Researcher: Our target is the archaeal protein Pcc1, annotated as a transcription factor. The site lies mostly on its strands, and the binder is a nanobody, numbered sequentially rather than by an antibody scheme.

Target: MMCLEADERKGIAELKLSKAFYPPKIINNAIKQFKGVKITKKEANGYFHITMKCENSSAEKLALEFCNYVLASMKTSLI

Starting binder: QVQLQESGGGLVQAGGSLRLSCAVSGSISSIEEMGWYRQAPGKQREFVASIASLGVTDYRDSVKGRFTISRDNAKNTVYLQMNSLKPEDTAVYYCNAAKFSDRSPYDFDEYWGQGTQVTVSS

This is the structural model for those sequences.
């Protein structure tokens, strides 16, 4: 479902998120909430290929916070 | 201007191997993701494999275990080792690269090579 790599020296985190599990609307909204970060989202092979560039924060911590935000958003989006 | 050039294509018998290379030239600071797509005559271009700058990979299911993607970040070059080739792998293989856009923190710029022919005979 998800793969995460981070390099603190480069300030980069990379995520692979399954589109079968993570709705596009949730991902797009989550991206908007993370300010001060460059985020690319490329879609291929049924996955979101996400790269984050962080200058002032731990890359791994920020990527985990992003994933947590996504999961919380999925839980609250059930109406 | 960024340009991608593929090499390593050719004719090979089924069960054989080929190694494709794609070099990025031009003025560029970094490339976040590189990959390979392929297109057979009369078919849509399809994803084959990708690798991000830290090594996160993705593979089309039909090539898993047979193809291996790798990259040399210092050279901005991506490689595709293709083993156990089948006639179904016959296609033009295109290199693809994506980098952060200068216009927006949420967009990428995408670049494509001209393609290299891979032909697998039975």
């Amino acid at each position: 479902m998800m793969c995460l790599e981070a390099d603190e020296r480069k300030g980069i985190a990379e995520l692979k998120l399954s589109k079968a599990f993570y709705p596009p609307k949730i991902i797009n909204n989550a991206i908007k909430q993370f300010k001060g970060v460059k985020i690319t989202k490329k879609e291929a092979n049924g996955y979101f290929h996400i790269t984050m560039k962080c200058e002032n924060s731990s890359a791994e911590k920020l990527a985990l916070e992003f994933c947590n935000y996504v999961l919380a958003s999925m839980k609250t989006s059930l109406i | 201007q960024v340009q991608l050039q593929e090499s390593g294509g050719g004719l090979v018998q089924a069960g054989g191997s080929l190694r494709l290379s794609c070099a990025v030239s031009g003025s560029i600071s970094s490339i976040e993701e590189m990959g390979w797509y392929r297109q057979a005559p009369g078919k849509q271009r399809e994803f084959v494999a990708s690798i991000a700058s830290l090594g996160v990979t993705d593979y089309r299911d039909s090539v898993k275990g047979r193809f291996t993607i790798s990259r040399d970040n210092a050279k901005n070059t991506v490689y595709l080792q293709m083993n156990s080739l089948k006639p179904e792998d016959t296609a033009v293989y295109y290199c693809n690269a994506a980098k952060f856009s200068d216009r927006s923190p949420y967009d990428f710029d995408e670049y494509w090579g001209q393609g290299t022919q891979v032909t697998v005979s039975s």

Modeller: Structures and outcomes alike are computed, not measured, with each effect drawn from comparing predicted interfaces.

Researcher: The first trial is A52D/D58E in CDR2. Binder A52 rests on target E14, while binder D58 salt-bridges target K16, hydrogen-bonds to N45 and H49, and touches Y47. How would this variant fare?

Modeller: Likely far worse than the start, which remains the working design. No reliable pose emerges. An acid beside target E14 may be repelled, or the longer glutamate may fit poorly at 58.

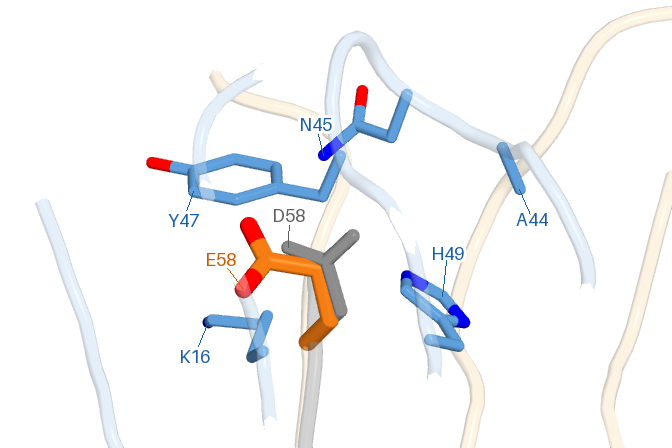
D58E is overlaid on the earlier pose, with the old side chain gray, the new one orange, and target K16, N45 and H49 blue. Only one of the repeated predictions is pictured each time, with dashes for its possible hydrogen bonds; the text follows the consensus of the predictions, so the two can differ.

Researcher: In CDR3, binder F100 lies against target K38, I39, T40, T51 and K53, and binder Y106 against target I31. Where should F100M/Y106H rank?

Modeller: Above the working design in predicted binding, so both edits are kept. Binder M100 still meets target K38, T40 and K53. Binder H106 keeps target I31 and hydrogen-bonds to the I39 backbone, while binder E32 gains a salt bridge to target K53. These polar links may explain the gain.

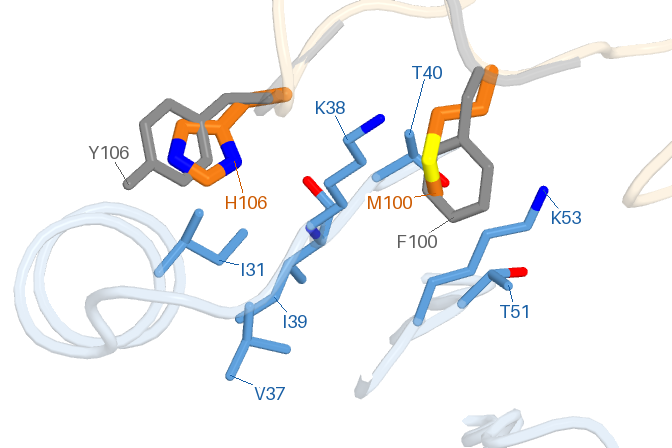
F100M/Y106H is shown with target I31, K38, I39, T40 and K53.

Researcher: E32Q/D58A neutralizes the binder acids paired with target K53 and K16. Would switching improve our hit?

Modeller: No, a large predicted setback, with no dependable pose. Glutamine and alanine cannot form those salt bridges, a plausible cause, though their effects cannot be separated.

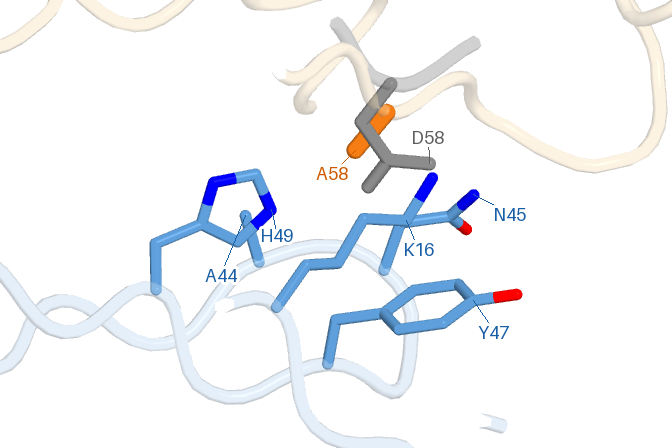
D58A is shown with target K16, N45, Y47 and H49.

Researcher: Binder Y59 hydrogen-bonds through its backbone to target N45, and binder F108 leans on target K42. Tighter or looser after Y59R/F108E?

Modeller: Much looser, by prediction. Binder R59 keeps the backbone bond, but E108 touches target T40 instead, and binder E33 loses its salt bridge to target K42. Disrupted contacts around that lysine may be responsible. An acid near a lysine need not pair with it.

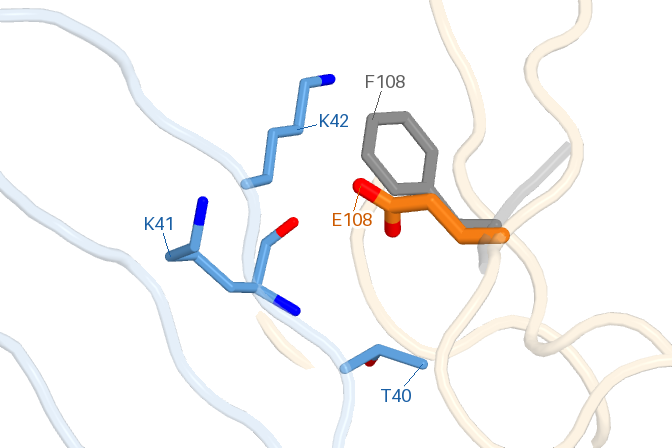
F108E is shown with target T40, K41 and K42.

Researcher: Binder S53 hydrogen-bonds to target E14 through both backbone and side chain, and binder V56 touches target E5. How would the binder fare with S53L/V56M?

Modeller: Likely better, and this becomes the working design. Binder L53 keeps only the backbone bond, but M56 spreads across target C3, L4, E5, E14, L15 and K16. Long, flexible methionine probably covers strand surface that valine cannot reach, though leucine may contribute too.

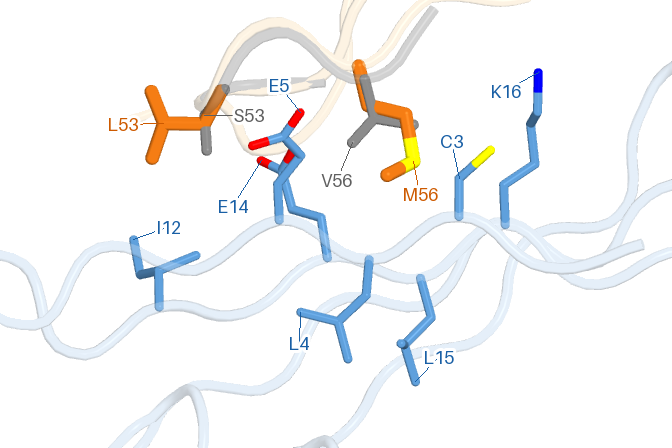
S53L/V56M is shown with target C3, L4, E5, E14, L15 and K16.

Researcher: Binder G55 only grazes target E14, while binder D58 engages target K16, N45 and H49. Where does G55R/D58Y rank?

Modeller: Below the working design, as modelled. Binder R55 still makes little contact. Y58 lies against target K16, A44, Y47 and H49 and hydrogen-bonds to H49, but that packing apparently cannot replace the K16 salt bridge and N45 hydrogen bond.

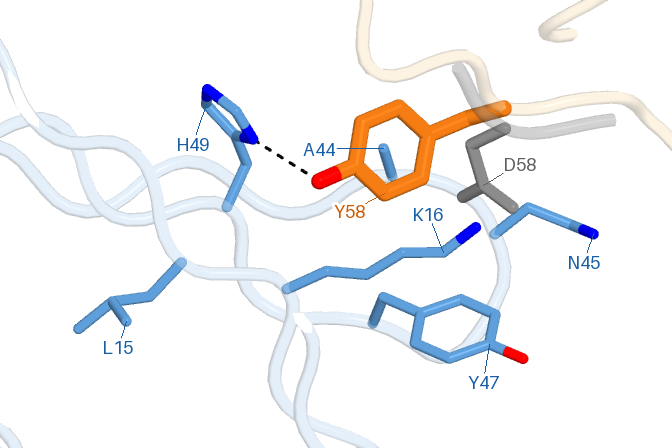
D58Y is shown with target K16, A44, N45, Y47 and H49.

Researcher: Binder L54 covers target E5, A6, D7, I12 and E14, and binder D58 pairs with target K16. Would L54M/D58A be an improvement?

Modeller: No, a large setback is predicted, and the binder's placement is uncertain. Alanine again removes aspartate's polar contacts, a likely cost, but methionine may share the blame.

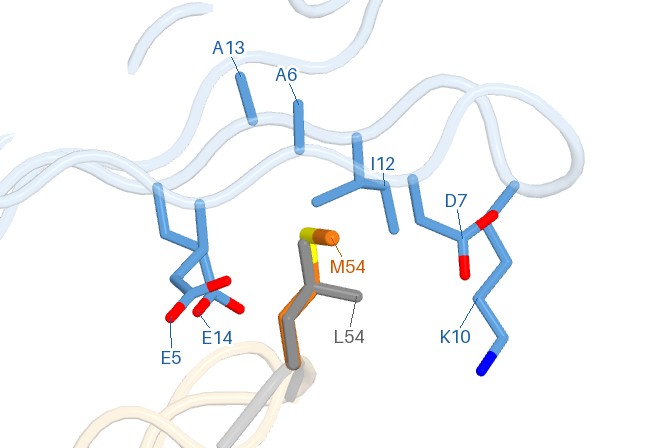
L54M is overlaid on the earlier pose beside target E5, A6, D7, I12 and E14.

Researcher: E32D/L54V shortens two binder residues: E32, currently against target T51, and L54, on that same patch. Tighter or looser?

Modeller: Neither, really, in the prediction, so the working design stays. Binder V54 keeps leucine's contacts, and D32 touches target T51 and salt-bridges K53. Binder G55 and M56 add backbone bonds to target E14. The shorter side chains seem adequate, though the added bonds bring no clear benefit.

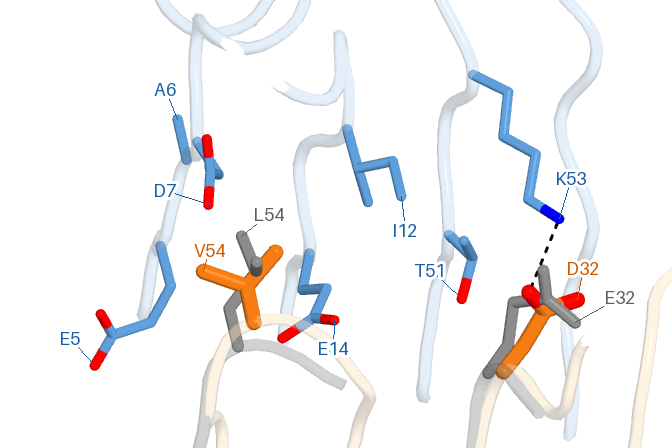
E32D/L54V is shown with target E5, I12, E14, T51 and K53.

Researcher: Binder M56 spans the strands bearing target E5 and K16, and binder D58 salt-bridges that lysine. How would M56K/D58M fare?

Modeller: Likely far worse, with no trustworthy pose. Adding a positive charge while removing a negative one may turn attraction to target K16 into repulsion.

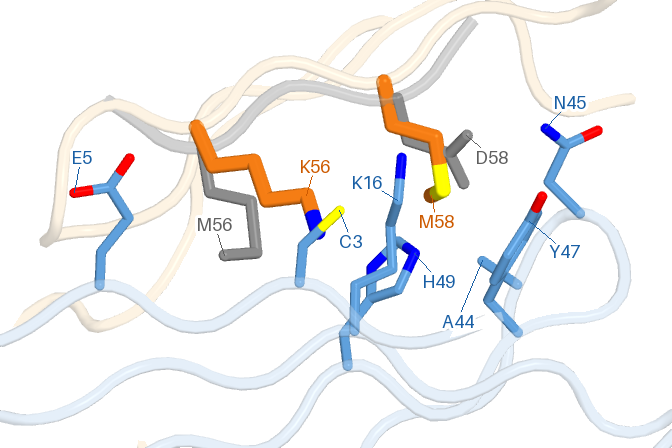
M56K/D58M is overlaid on the earlier pose beside target E5, K16, N45 and H49.

Researcher: Binder S50 just brushes target H49, and binder L54 covers the patch around target A6 and I12. Where should S50G/L54N rank?

Modeller: Far below the working design in the prediction, without a settled pose. Polar asparagine may suit that patch poorly, and glycine may loosen the base of CDR2.

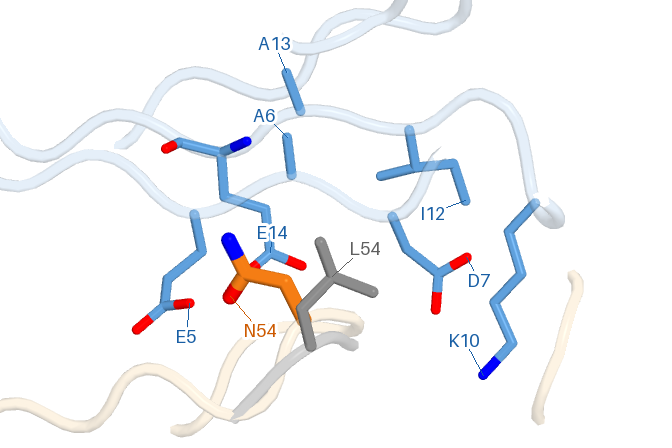
L54N is overlaid on the earlier pose beside target E5, A6, D7, I12 and E14.

Researcher: Binder E33 salt-bridges target K42 and hydrogen-bonds to H49. Binder M100 rests on target K38, T40, T51 and K53. Would E33I/M100D improve our hit?

Modeller: Yes, a predicted improvement, and both edits carry forward. Binder I33 makes little contact, but D100 salt-bridges target K38 and K53 and hydrogen-bonds to T40. Binder Y37 gains a hydrogen bond to target K42, and binder H106 a backbone bond to target K41. An acid between two lysines plausibly helps outweigh the contacts lost at 33.

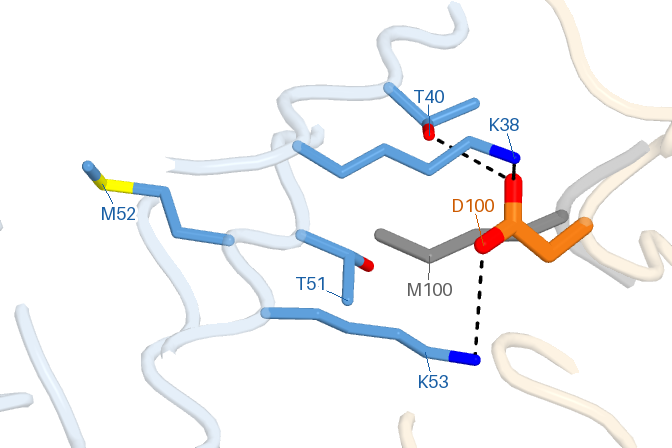
M100D is shown with target K38, T40, T51 and K53.

Researcher: M56Y/D100F replaces that acid between target K38 and K53, plus the methionine covering target C3, L4, E5, E14 and K16. Tighter or looser?

Modeller: Much looser is the expectation. Binder Y56 contacts only target K16, with a hydrogen bond, while F100 packs broadly but cannot form salt bridges. Binder E32 also loses its bridge to target K53, and binder T57 its backbone bond to target K16. Lost coverage and lost charge pairing probably both matter.

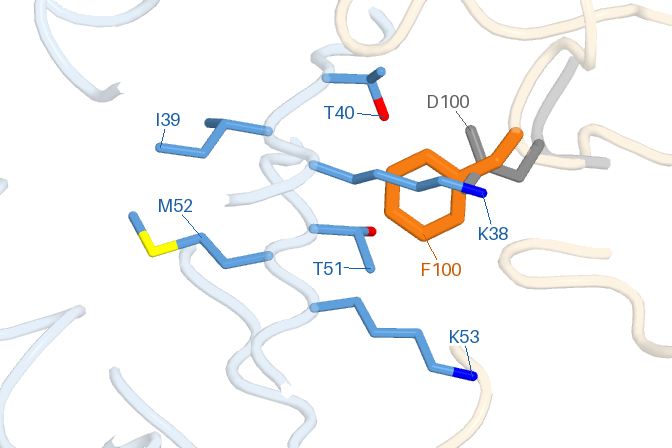
D100F is shown with target K38, T40, T51, M52 and K53.

Researcher: Binder G55 skims target E14, beside binder M56 on the strands. How would G55P/M56F fare?

Modeller: Likely far worse. Binder P55 hardly touches the target, and F56 covers much the same surface as methionine. Hydrogen bonds from binder Y37 to target K42 and binder D100 to target T40 disappear, but the contacts do not readily explain so large a drop. Proline may strain the turn.

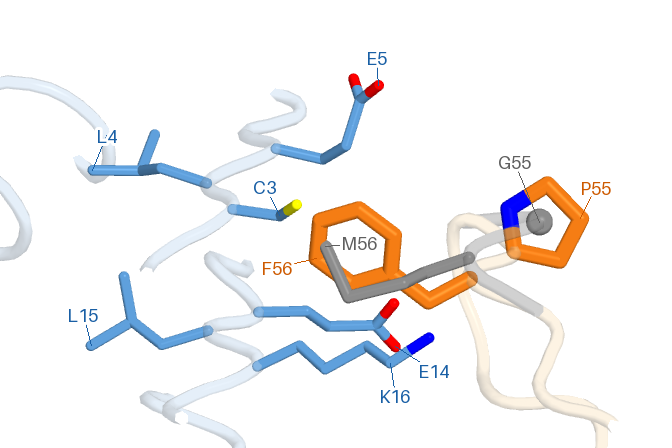
G55P/M56F is shown with target C3, L4, E5, E14 and K16.

Researcher: Binder L54 sits on target E5, A6, D7, I12 and E14, and binder F108 now on target T40, K41 and K42. Where does L54M/F108Y rank?

Modeller: Below the working design in predicted binding. Binder Y108 adds hydrogen bonds to target T51 and the T40 backbone, while binder M54 loses target E5. Methionine may fit less well than a branched residue, or the new bonds may not repay stripping water from the hydroxyl.

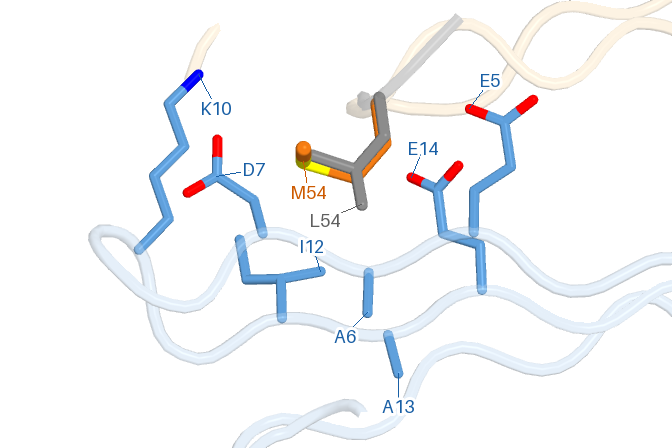
L54M is shown with target E5, A6, D7, I12 and E14.

Researcher: Binder P105 lightly touches target K38, I39 and T40, and binder D107 grazes target T40 and K41. Would P105V/D107V improve our hit?

Modeller: No, it is a predicted lateral change and is not kept. Binder V105 has no consistent contact and V107 remains peripheral, so these side chains probably contribute little.

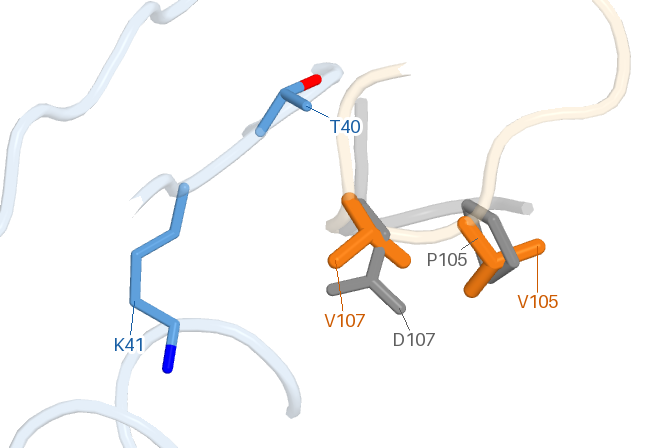
P105V/D107V is shown with target T40 and K41.

Researcher: Binder L53 bonds through its backbone to target E14, and binder P105 skims target K38 to T40. Tighter or looser after L53R/P105Y?

Modeller: Looser, as computed. Binder R53 keeps its bond and touches target I12, but sits near the positive target K53. Binder Y105 meets target V37 and K38 and makes a backbone bond with I39, while binder D100 loses its bridge to target K38. Repulsion and that loss may outweigh the added packing.

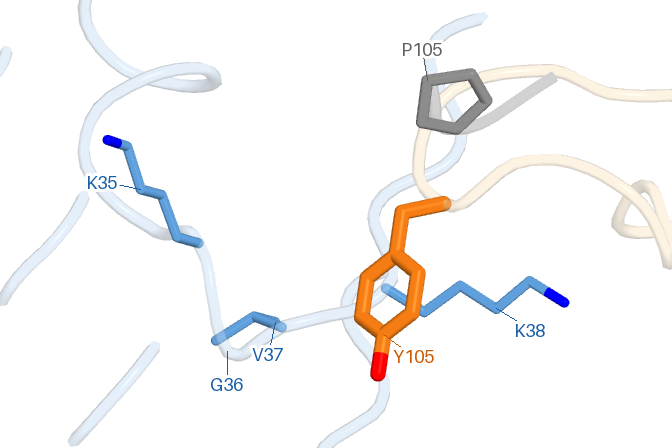
P105Y is shown with target K35, G36, V37 and K38.

Researcher: Which design is best overall?

Modeller: The one carrying E33I/S53L/V56M/F100D/Y106H. It is predicted to bind far better than the start, with a confidently modelled interface.

Final binder: QVQLQESGGGLVQAGGSLRLSCAVSGSISSIEIMGWYRQAPGKQREFVASIALLGMTDYRDSVKGRFTISRDNAKNTVYLQMNSLKPEDTAVYYCNAAKDSDRSPHDFDEYWGQGTQVTVSS

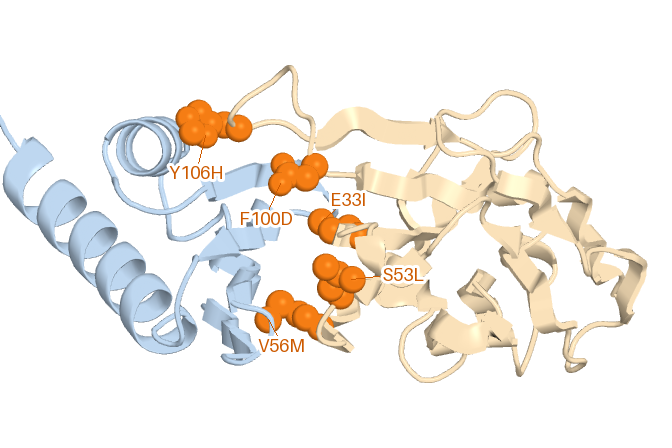
The final complex has the target pale blue and the binder pale orange, with side chains that differ from the start as orange spheres.

Researcher: What does this target want from a binder?

Modeller: Edits come in pairs here, so single-position preferences are inferences. The predictions favor well-placed acids facing target lysines: binder D58 with target K16, binder D100 with target K38 and K53, and either acid at binder 32 near target K53. Binder Y37, N96, F108 and E110 surround target K42.

They also favor branched, nonpolar leucine or valine at binder 54, flexible methionine at 56, and histidine at 106, which reaches the target backbone. CDR2 backbone bonds to target E14, K16 and N45 support this arrangement.

The predictions argue against replacing binder D58 or G55, and against asparagine or methionine at 54, aromatics or lysine at 56, arginine at 53, and glutamate at 108.